# Designing a minibinder for the DnaA C-terminal domain

How can a protein grip a surface whose side chains are mostly small, with acidic groups at either side? Small side chains offer little to bury, and covering a carboxylate costs energy unless a polar partner replaces the displaced water. That is the problem at this site on the chromosomal replication initiator DnaA C-terminal domain-containing protein from Paracoccus yeei.

Target sequence: MIAEAFAQVSEETGIPVSSLLAYDRHIDVVAARDAAIRTAHASGATRQQIAQFMGRDWSSVNHAIRKGAQ

Starting binder, 92 residues: SNMSPEEEFAFRAQLTIIRFLYAVRMGLKKEKWTPEERAALKRRLLELKRRLLGKGYISRKEFEKMAKEGIREARKAKNKTLLKILEEVLGA

Predicted complex (target, then binder):
């Protein structure tokens, strides 16, 4: 579910999953990470499950999800 | 998926744009180039250009802005190989 979402975005963008999970702030990586979070959430993962998977806080995951809902 | 057709289109556009930007940035980091590596990156960027414009993900004006930003970064980094590739992709 979550790992599959990150793998999908990685395959479609060319950005390695390791870069998606790192603290990489390049605009392309940030956009891809946000897309992977939203893909995982759309497939049924909770914000907390995604945060635990990524090693990030809940609020950053929630921000990515809300940004895509606009 | 649970996305509307409009949401799916925007999602696909976003991933395609990201792929283009990432390919440019990987080229920016590259210090040494073989002829094969140059040709492969040019082919990839041309394919992405065709997809971006052909699918209507971005306008030609928006594509040109994005490619010119990459040209500016290649020039700043003194990456002559990527500069030439991007100029050829922009003009193709």
């Amino acid at each position: 579910m979550i790992a599959e979402a990150f793998a999908q975005v990685s395959e479609e963008t060319g950005i390695p999953v390791s870069s998606l999970l790192a603290y990489d702030r390049h605009i392309d990586v940030v956009a891809a990470r946000d897309a992977a979070i939203r893909t995982a959430h759309a497939s049924g993962a909770t914000r907390q499950q995604i945060a635990q998977f990524m090693g990030r806080d809940w609020s950053s995951v929630n921000h990515a999800i809300r940004k895509g809902a606009q | 998926s649970n996305m509307s057709p409009e949401e799916e289109f925007a999602f696909r556009a976003q991933l395609t744009i990201i792929r283009f930007l990432y390919a440019v940035r990987m080229g920016l980091k590259k210090e040494k180039w073989t002829p094969e590596e140059r040709a492969a990156l040019k082919r990839r960027l041309l394919e992405l250009k065709r997809r971006l414009l052909g699918k209507g993900y971005i306008s030609r004006k928006e594509f040109e802005k994005m490619a010119k930003e990459g040209i500016r970064e290649a020039r700043k980094a003194k990456n002559k190989t990527l500069l030439k590739i991007l100029e050829e992709v922009l003009g193709a």

All structures and changes in binding described here are computed, not measured.

The binder starts with its first helix across the site. Its L15, I18, R19 and Y22 rest on a patch spanning target E12 to P16, plus D28, A31 and A32. Binder R12 and R25 form salt bridges with target E12 and D28, and binder Q14 hydrogen-bonds to target R38. Each trial is compared with the reference, meaning the best design so far.

## Trial 1

Q: Could you check whether I18L gives the target a stronger predicted partner than the reference?

A: Yes, a stronger one, and it becomes the reference. In the middle of helix 1, isoleucine lies against target T13, D28, A31 and A32. Leucine keeps all but T13. Its different branching may suit the small alanines, though the contacts alone do not explain the gain.

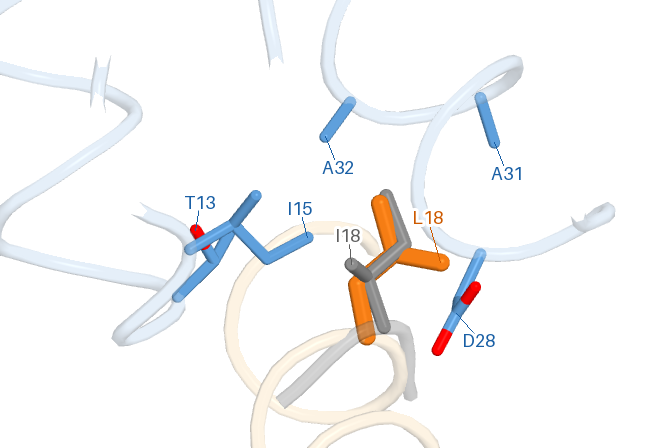
I18L, with the old side chain gray, the new one orange, and target T13, D28, A31 and A32 blue. Here and below, any dashes link polar atoms that lie close in one sampled model; some don't hold up in repeat predictions, and the text doesn't count them.

## Trial 2

Q: Claim: the L15V variant and the reference are predicted to bind about equally. True or false?

A: False; the variant is predicted to bind far worse. Leucine, in helix 1, rests on target E12 and T13, while the valine variant has no reliable placement on the target. Valine is one carbon shorter and may not fill the same space.

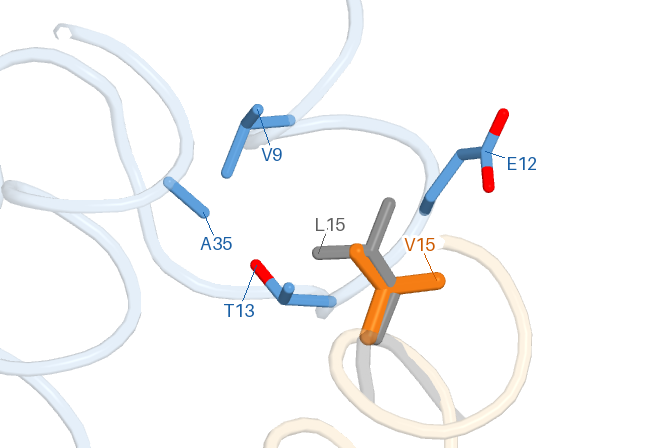
L15V beside target V9, E12 and T13.

## Trial 3

Q: Is R12E positive, negative or null for predicted affinity?

A: Strongly negative, most likely. This helix 1 arginine forms a salt bridge with target E12, and without it no convincing complex emerges. Glutamate would put like charges face to face, probably turning attraction into repulsion.

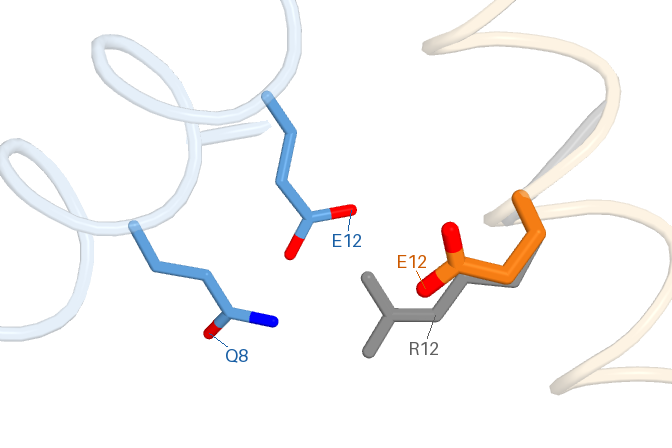
R12E overlaid on the reference pose, near target Q8 and E12.

## Trial 4

Q: True or false: relative to the reference, Q14A/L21R/R72K would favor predicted binding.

A: False; the prediction heavily disfavors it. In helix 1, Q14 grazes target A31, A35 and R38, whereas alanine makes no lasting contact. Position 72, in helix 3, has none before or after.

Binder L21 only brushes target D28, and R21 forms a salt bridge with it. However, binder R25 loses its own bridge to D28 and its hydrogen bond to target H26. The arginines may compete, but this trial cannot single out one change.

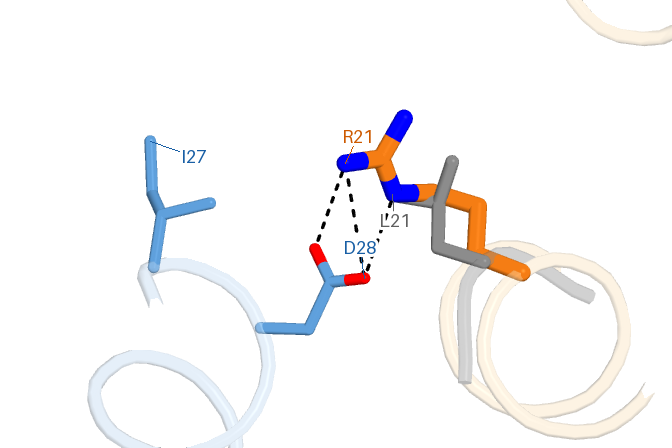
L21R beside target I27 and D28.

## Trial 5

Q: Hypothetically, would L15F make this binder worse or better?

A: Far worse, in the prediction. Leucine's packing against target E12 and T13 gives way to an uncertain pose. With both a smaller and a larger hydrophobic residue faring badly, this position seems to need a particular shape.

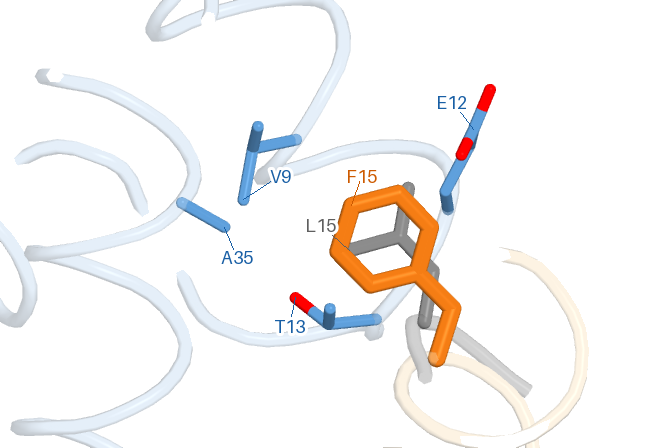
L15F near target V9, E12, T13 and A35.

## Trial 6

Q: Does R25L give the target a stronger predicted partner?

A: No, a much weaker one. Late in helix 1, R25 lies against target H26, hydrogen-bonds to it and pairs with target D28. Leucine can supply neither polar interaction, which may be why the variant finds no dependable pose.

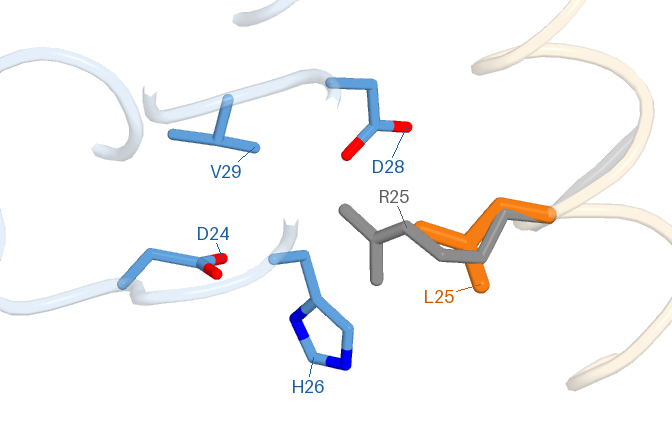
R25L overlaid on the reference pose, near target H26 and D28.

## Trial 7

Q: Claim: S1D/R12M/Q14M leaves predicted binding about the same. True or false?

A: False; predicted binding is far worse, and the complex is poorly defined. Binder S1, in the N-terminal loop, has no regular target contact to lose. The methionines remove R12's charge opposite target E12 and Q14's amide near target R38. Either loss could matter, and their effects cannot be separated here.

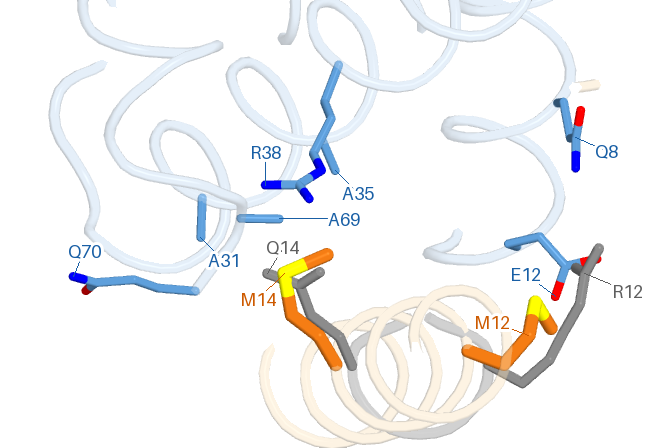
R12M and Q14M near target E12, A31, A35 and R38.

## Trial 8

Q: How would you rate R25S for predicted affinity: positive, negative or null?

A: Very negative, most likely, with no trustworthy pose. Serine can hydrogen-bond, but it is uncharged and probably too short to take over arginine's links to target H26 and D28.

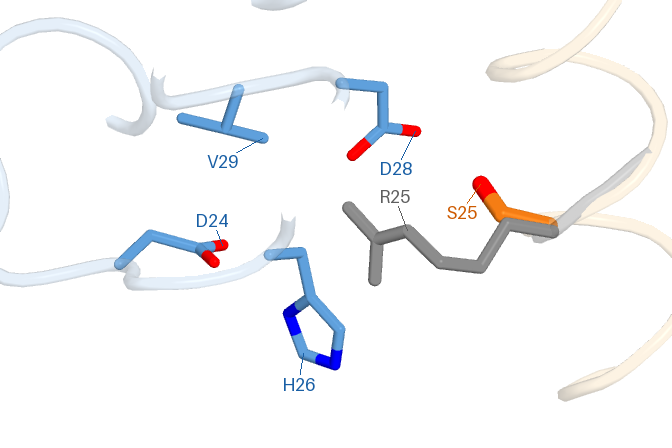
R25S overlaid on the reference pose, beside target H26 and D28.

## Trial 9

Q: True or false: R19E is expected to favor binding.

A: False; it is expected to disfavor binding sharply. From helix 1, R19 rests on target T13 and hydrogen-bonds to the backbone of target E11 and E12. The variant cannot be placed with confidence. A plausible reason is the new negative charge beside two target glutamates and their backbone oxygens.

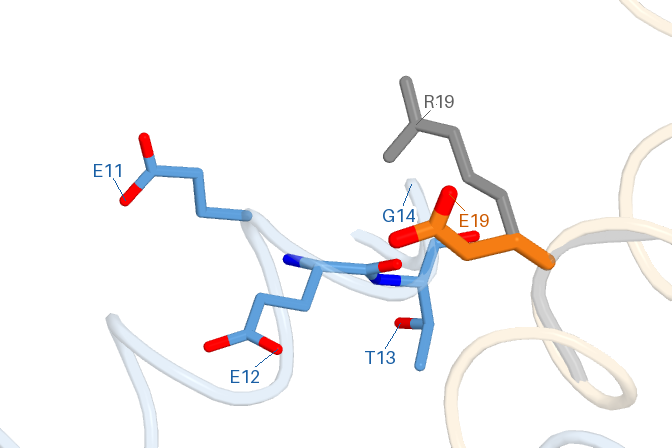
R19E overlaid on the reference pose, near target E11, E12 and T13.

## Trial 10

Q: Would Q14A alone make the modelled binding worse or better?

A: Much worse, and no clear pose remains. Glutamine's light contacts with target A31, A35 and R38 hardly explain so large a loss, although its polar tip may be useful near the arginine. This change could therefore have contributed to the result of trial 4.

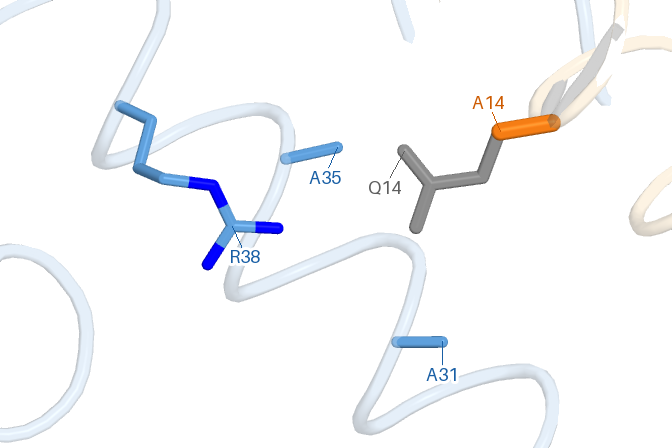
Q14A overlaid on the reference pose, near target A31, A35 and R38.

## Trial 11

Q: Could you check whether Y22L makes a stronger predicted partner?

A: No, a far weaker one. Y22, in helix 1, covers the target loop of G14, I15 and P16, while the leucine variant's position is unresolved. Leucine lacks both the flat ring and the hydroxyl, and either might be needed here.

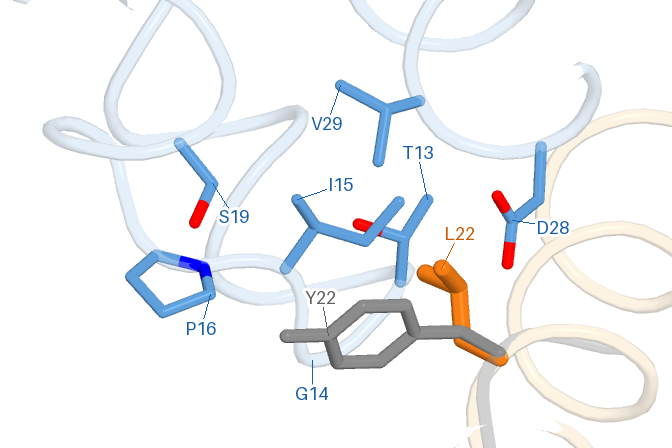
Y22L overlaid on the reference pose, against target G14, I15 and P16.

## Trial 12

Q: Claim: Y22F and the reference bind about equally in the prediction. True or false?

A: False; the variant is predicted to bind far worse. Phenylalanine retains the ring that covers target G14 to P16, yet yields no reliable complex. This points to the hydroxyl, although no hydrogen bond is seen that would explain its importance.

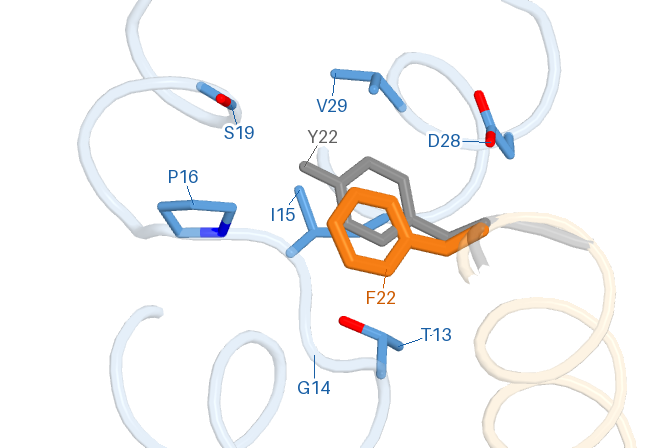
Y22F overlaid on the reference pose, near target G14, I15, P16 and D28.

## Trial 13

Q: Is R25P positive, negative or null for expected affinity?

A: Heavily negative, most likely, leaving the pose in doubt. Like leucine and serine, proline cannot reproduce arginine's bonds to target H26 and D28. Lacking a backbone NH, it may also disturb the binder's helix.

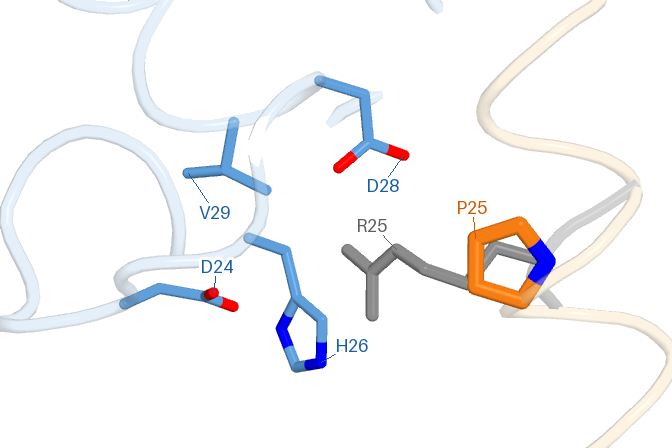
R25P overlaid on the reference pose, beside target H26 and D28.

## Trial 14

Q: True or false: L21Q would favor computed binding.

A: False; computed binding falls steeply. Both leucine and glutamine just skim target D28, so the contacts offer no explanation. Leucine may help support the binder's own structure, a role that a polar residue could fill poorly.

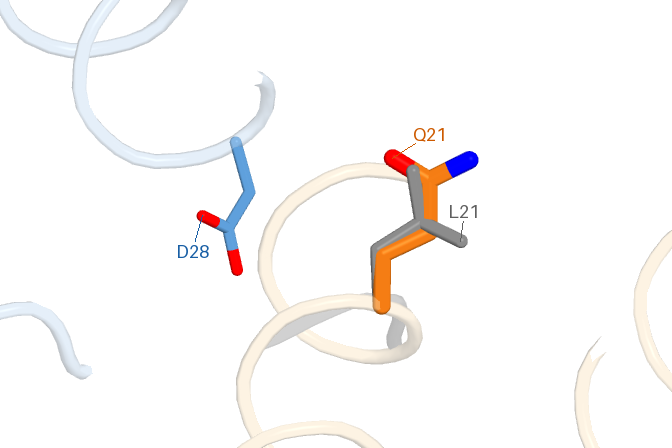
L21Q beside target D28.

## Trial 15

Q: Hypothetically, is the binder worse or better with L15K?

A: Far worse, by prediction, with no settled pose. Lysine might seem a match for target E12, but it replaces leucine's branched surface against E12 and T13 with a flexible, charged chain. As with valine and phenylalanine, leucine's particular fit appears to be missed.

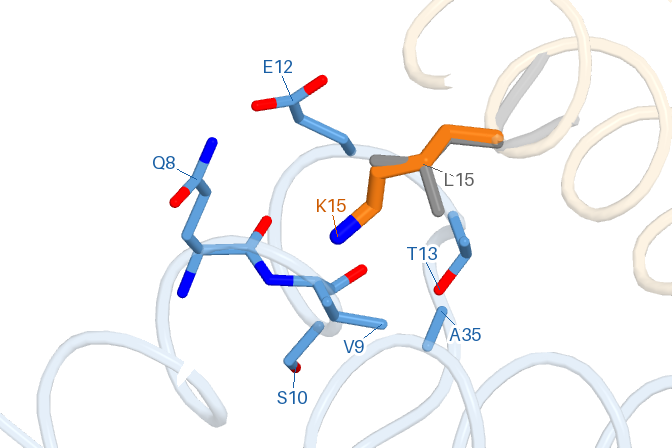
L15K overlaid on the reference pose, near target V9, E12 and T13.

## Trial 16

Q: Does R25T offer the target a stronger modelled partner?

A: No, a much weaker one, which cannot be reliably positioned. Threonine adds a methyl group to serine, but still lacks the reach and charge that arginine brings to target H26 and D28.

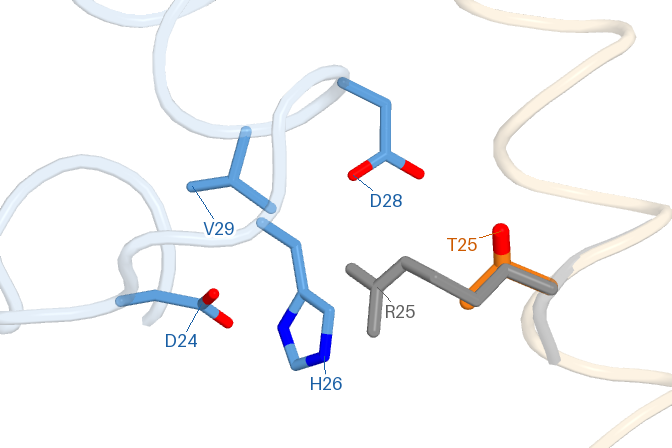
R25T overlaid on the reference pose, near target H26 and D28.

## Trial 17

Q: Claim: R12E/L21I/R25I matches the reference in predicted binding. True or false?

A: False; predicted binding is far worse, with no credible pose. The arginines that pair with target E12 and D28 are both gone, and R12E is already very damaging alone. Nothing separate can be learned about L21I, at the edge of target D28.

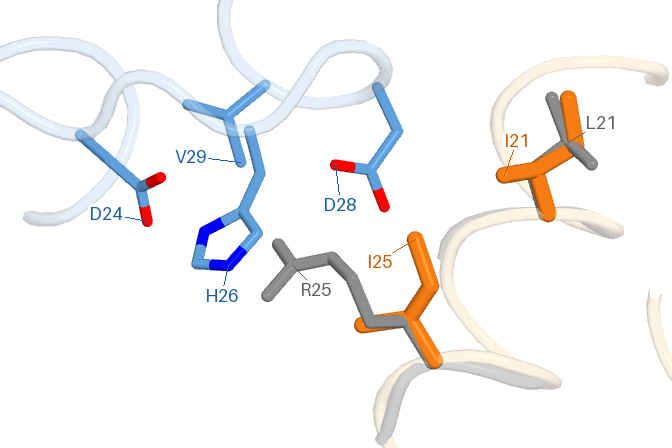
L21I and R25I overlaid on the reference pose, near target H26 and D28.

## Trial 18

Q: How would you rate F11L for predicted affinity: positive, negative or null?

A: Positive, most likely, and it becomes the reference. In helix 1, phenylalanine lightly touches target Q8, V9, A35 and T39, whereas leucine brushes only the last two. Elsewhere, binder M3 now rests on target A42, and binder Q14 regains its hydrogen bond to target R38. The smaller side chain may let this end of the binder settle more comfortably.

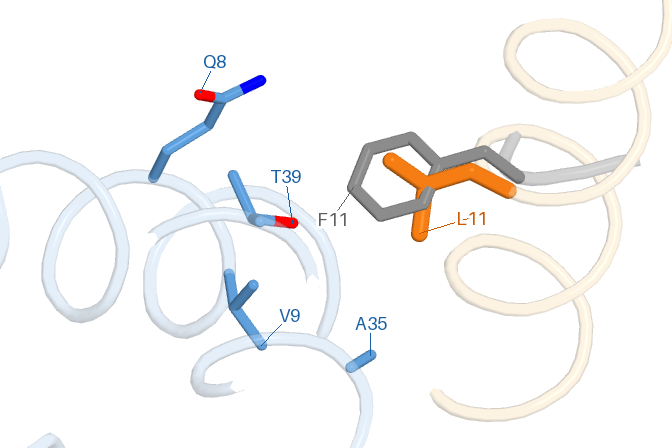
F11L near target Q8, V9, A35 and T39.

## Trial 19

Q: True or false: relative to the reference, L18I/R19A/R44Y would favor predicted binding.

A: True, the prediction favors it, and all three changes are kept. Restoring isoleucine at binder position 18 adds target T13 back to its contacts with D28, A31 and A32. Binder A19 still rests on target T13 but lacks arginine's hydrogen bond to the target E11 backbone. In helix 2, R44 has no lasting target contact, while Y44 grazes target E12, T13 and G14. Binder Y22 also regains contact with target D28.

No single change can be credited. Still, R19 is dispensable in this setting, which supports the idea that R19E suffers from its added negative charge.

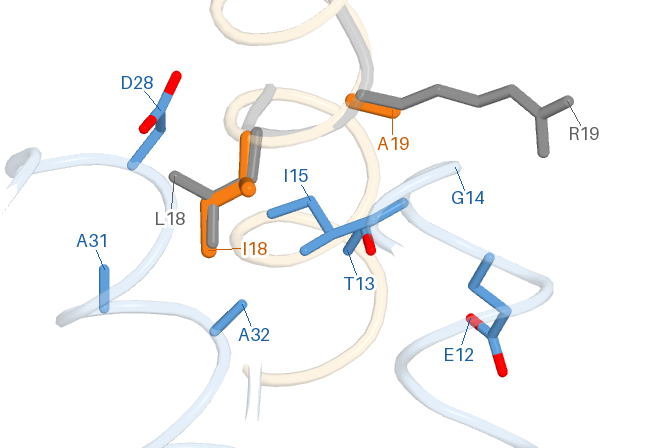
L18I and R19A near target E12, T13, D28, A31 and A32.

## The final design

The best design overall comes from trial 19. It differs from the start by F11L/R19A/R44Y and is predicted to bind far better, with a confidently modelled interface.

Final sequence: SNMSPEEEFALRAQLTIIAFLYAVRMGLKKEKWTPEERAALKRYLLELKRRLLGKGYISRKEFEKMAKEGIREARKAKNKTLLKILEEVLGA

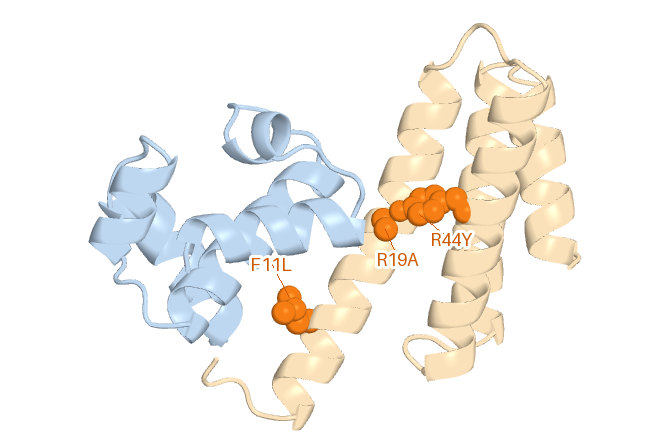
The final complex, with the target pale blue, the binder pale orange and the side chains that differ from the start as orange spheres.

## What this target wants

The predictions favor a helix with a closely fitted hydrophobic center and an arginine at each side: binder R12 for target E12, and binder R25 for target H26 and D28. Between them, they favor L15 against target V9, E12 and T13, isoleucine or leucine at position 18 over target A31 and A32, and Y22, hydroxyl included, on the target's G14 to P16 loop.

Around this core, they favor keeping binder Q14 and L21 despite their light contacts, and leucine over phenylalanine at position 11. Binder A19 and Y44 are supported only together with I18. In the final model, binder N2 adds a backbone hydrogen bond to target A42, and M3 packs against the same residue.

The predictions disfavor glutamate at binder positions 12 and 19, uncharged replacements for R25, and changes to the shape of L15. They also caution against adding a salt bridge at the expense of an existing one.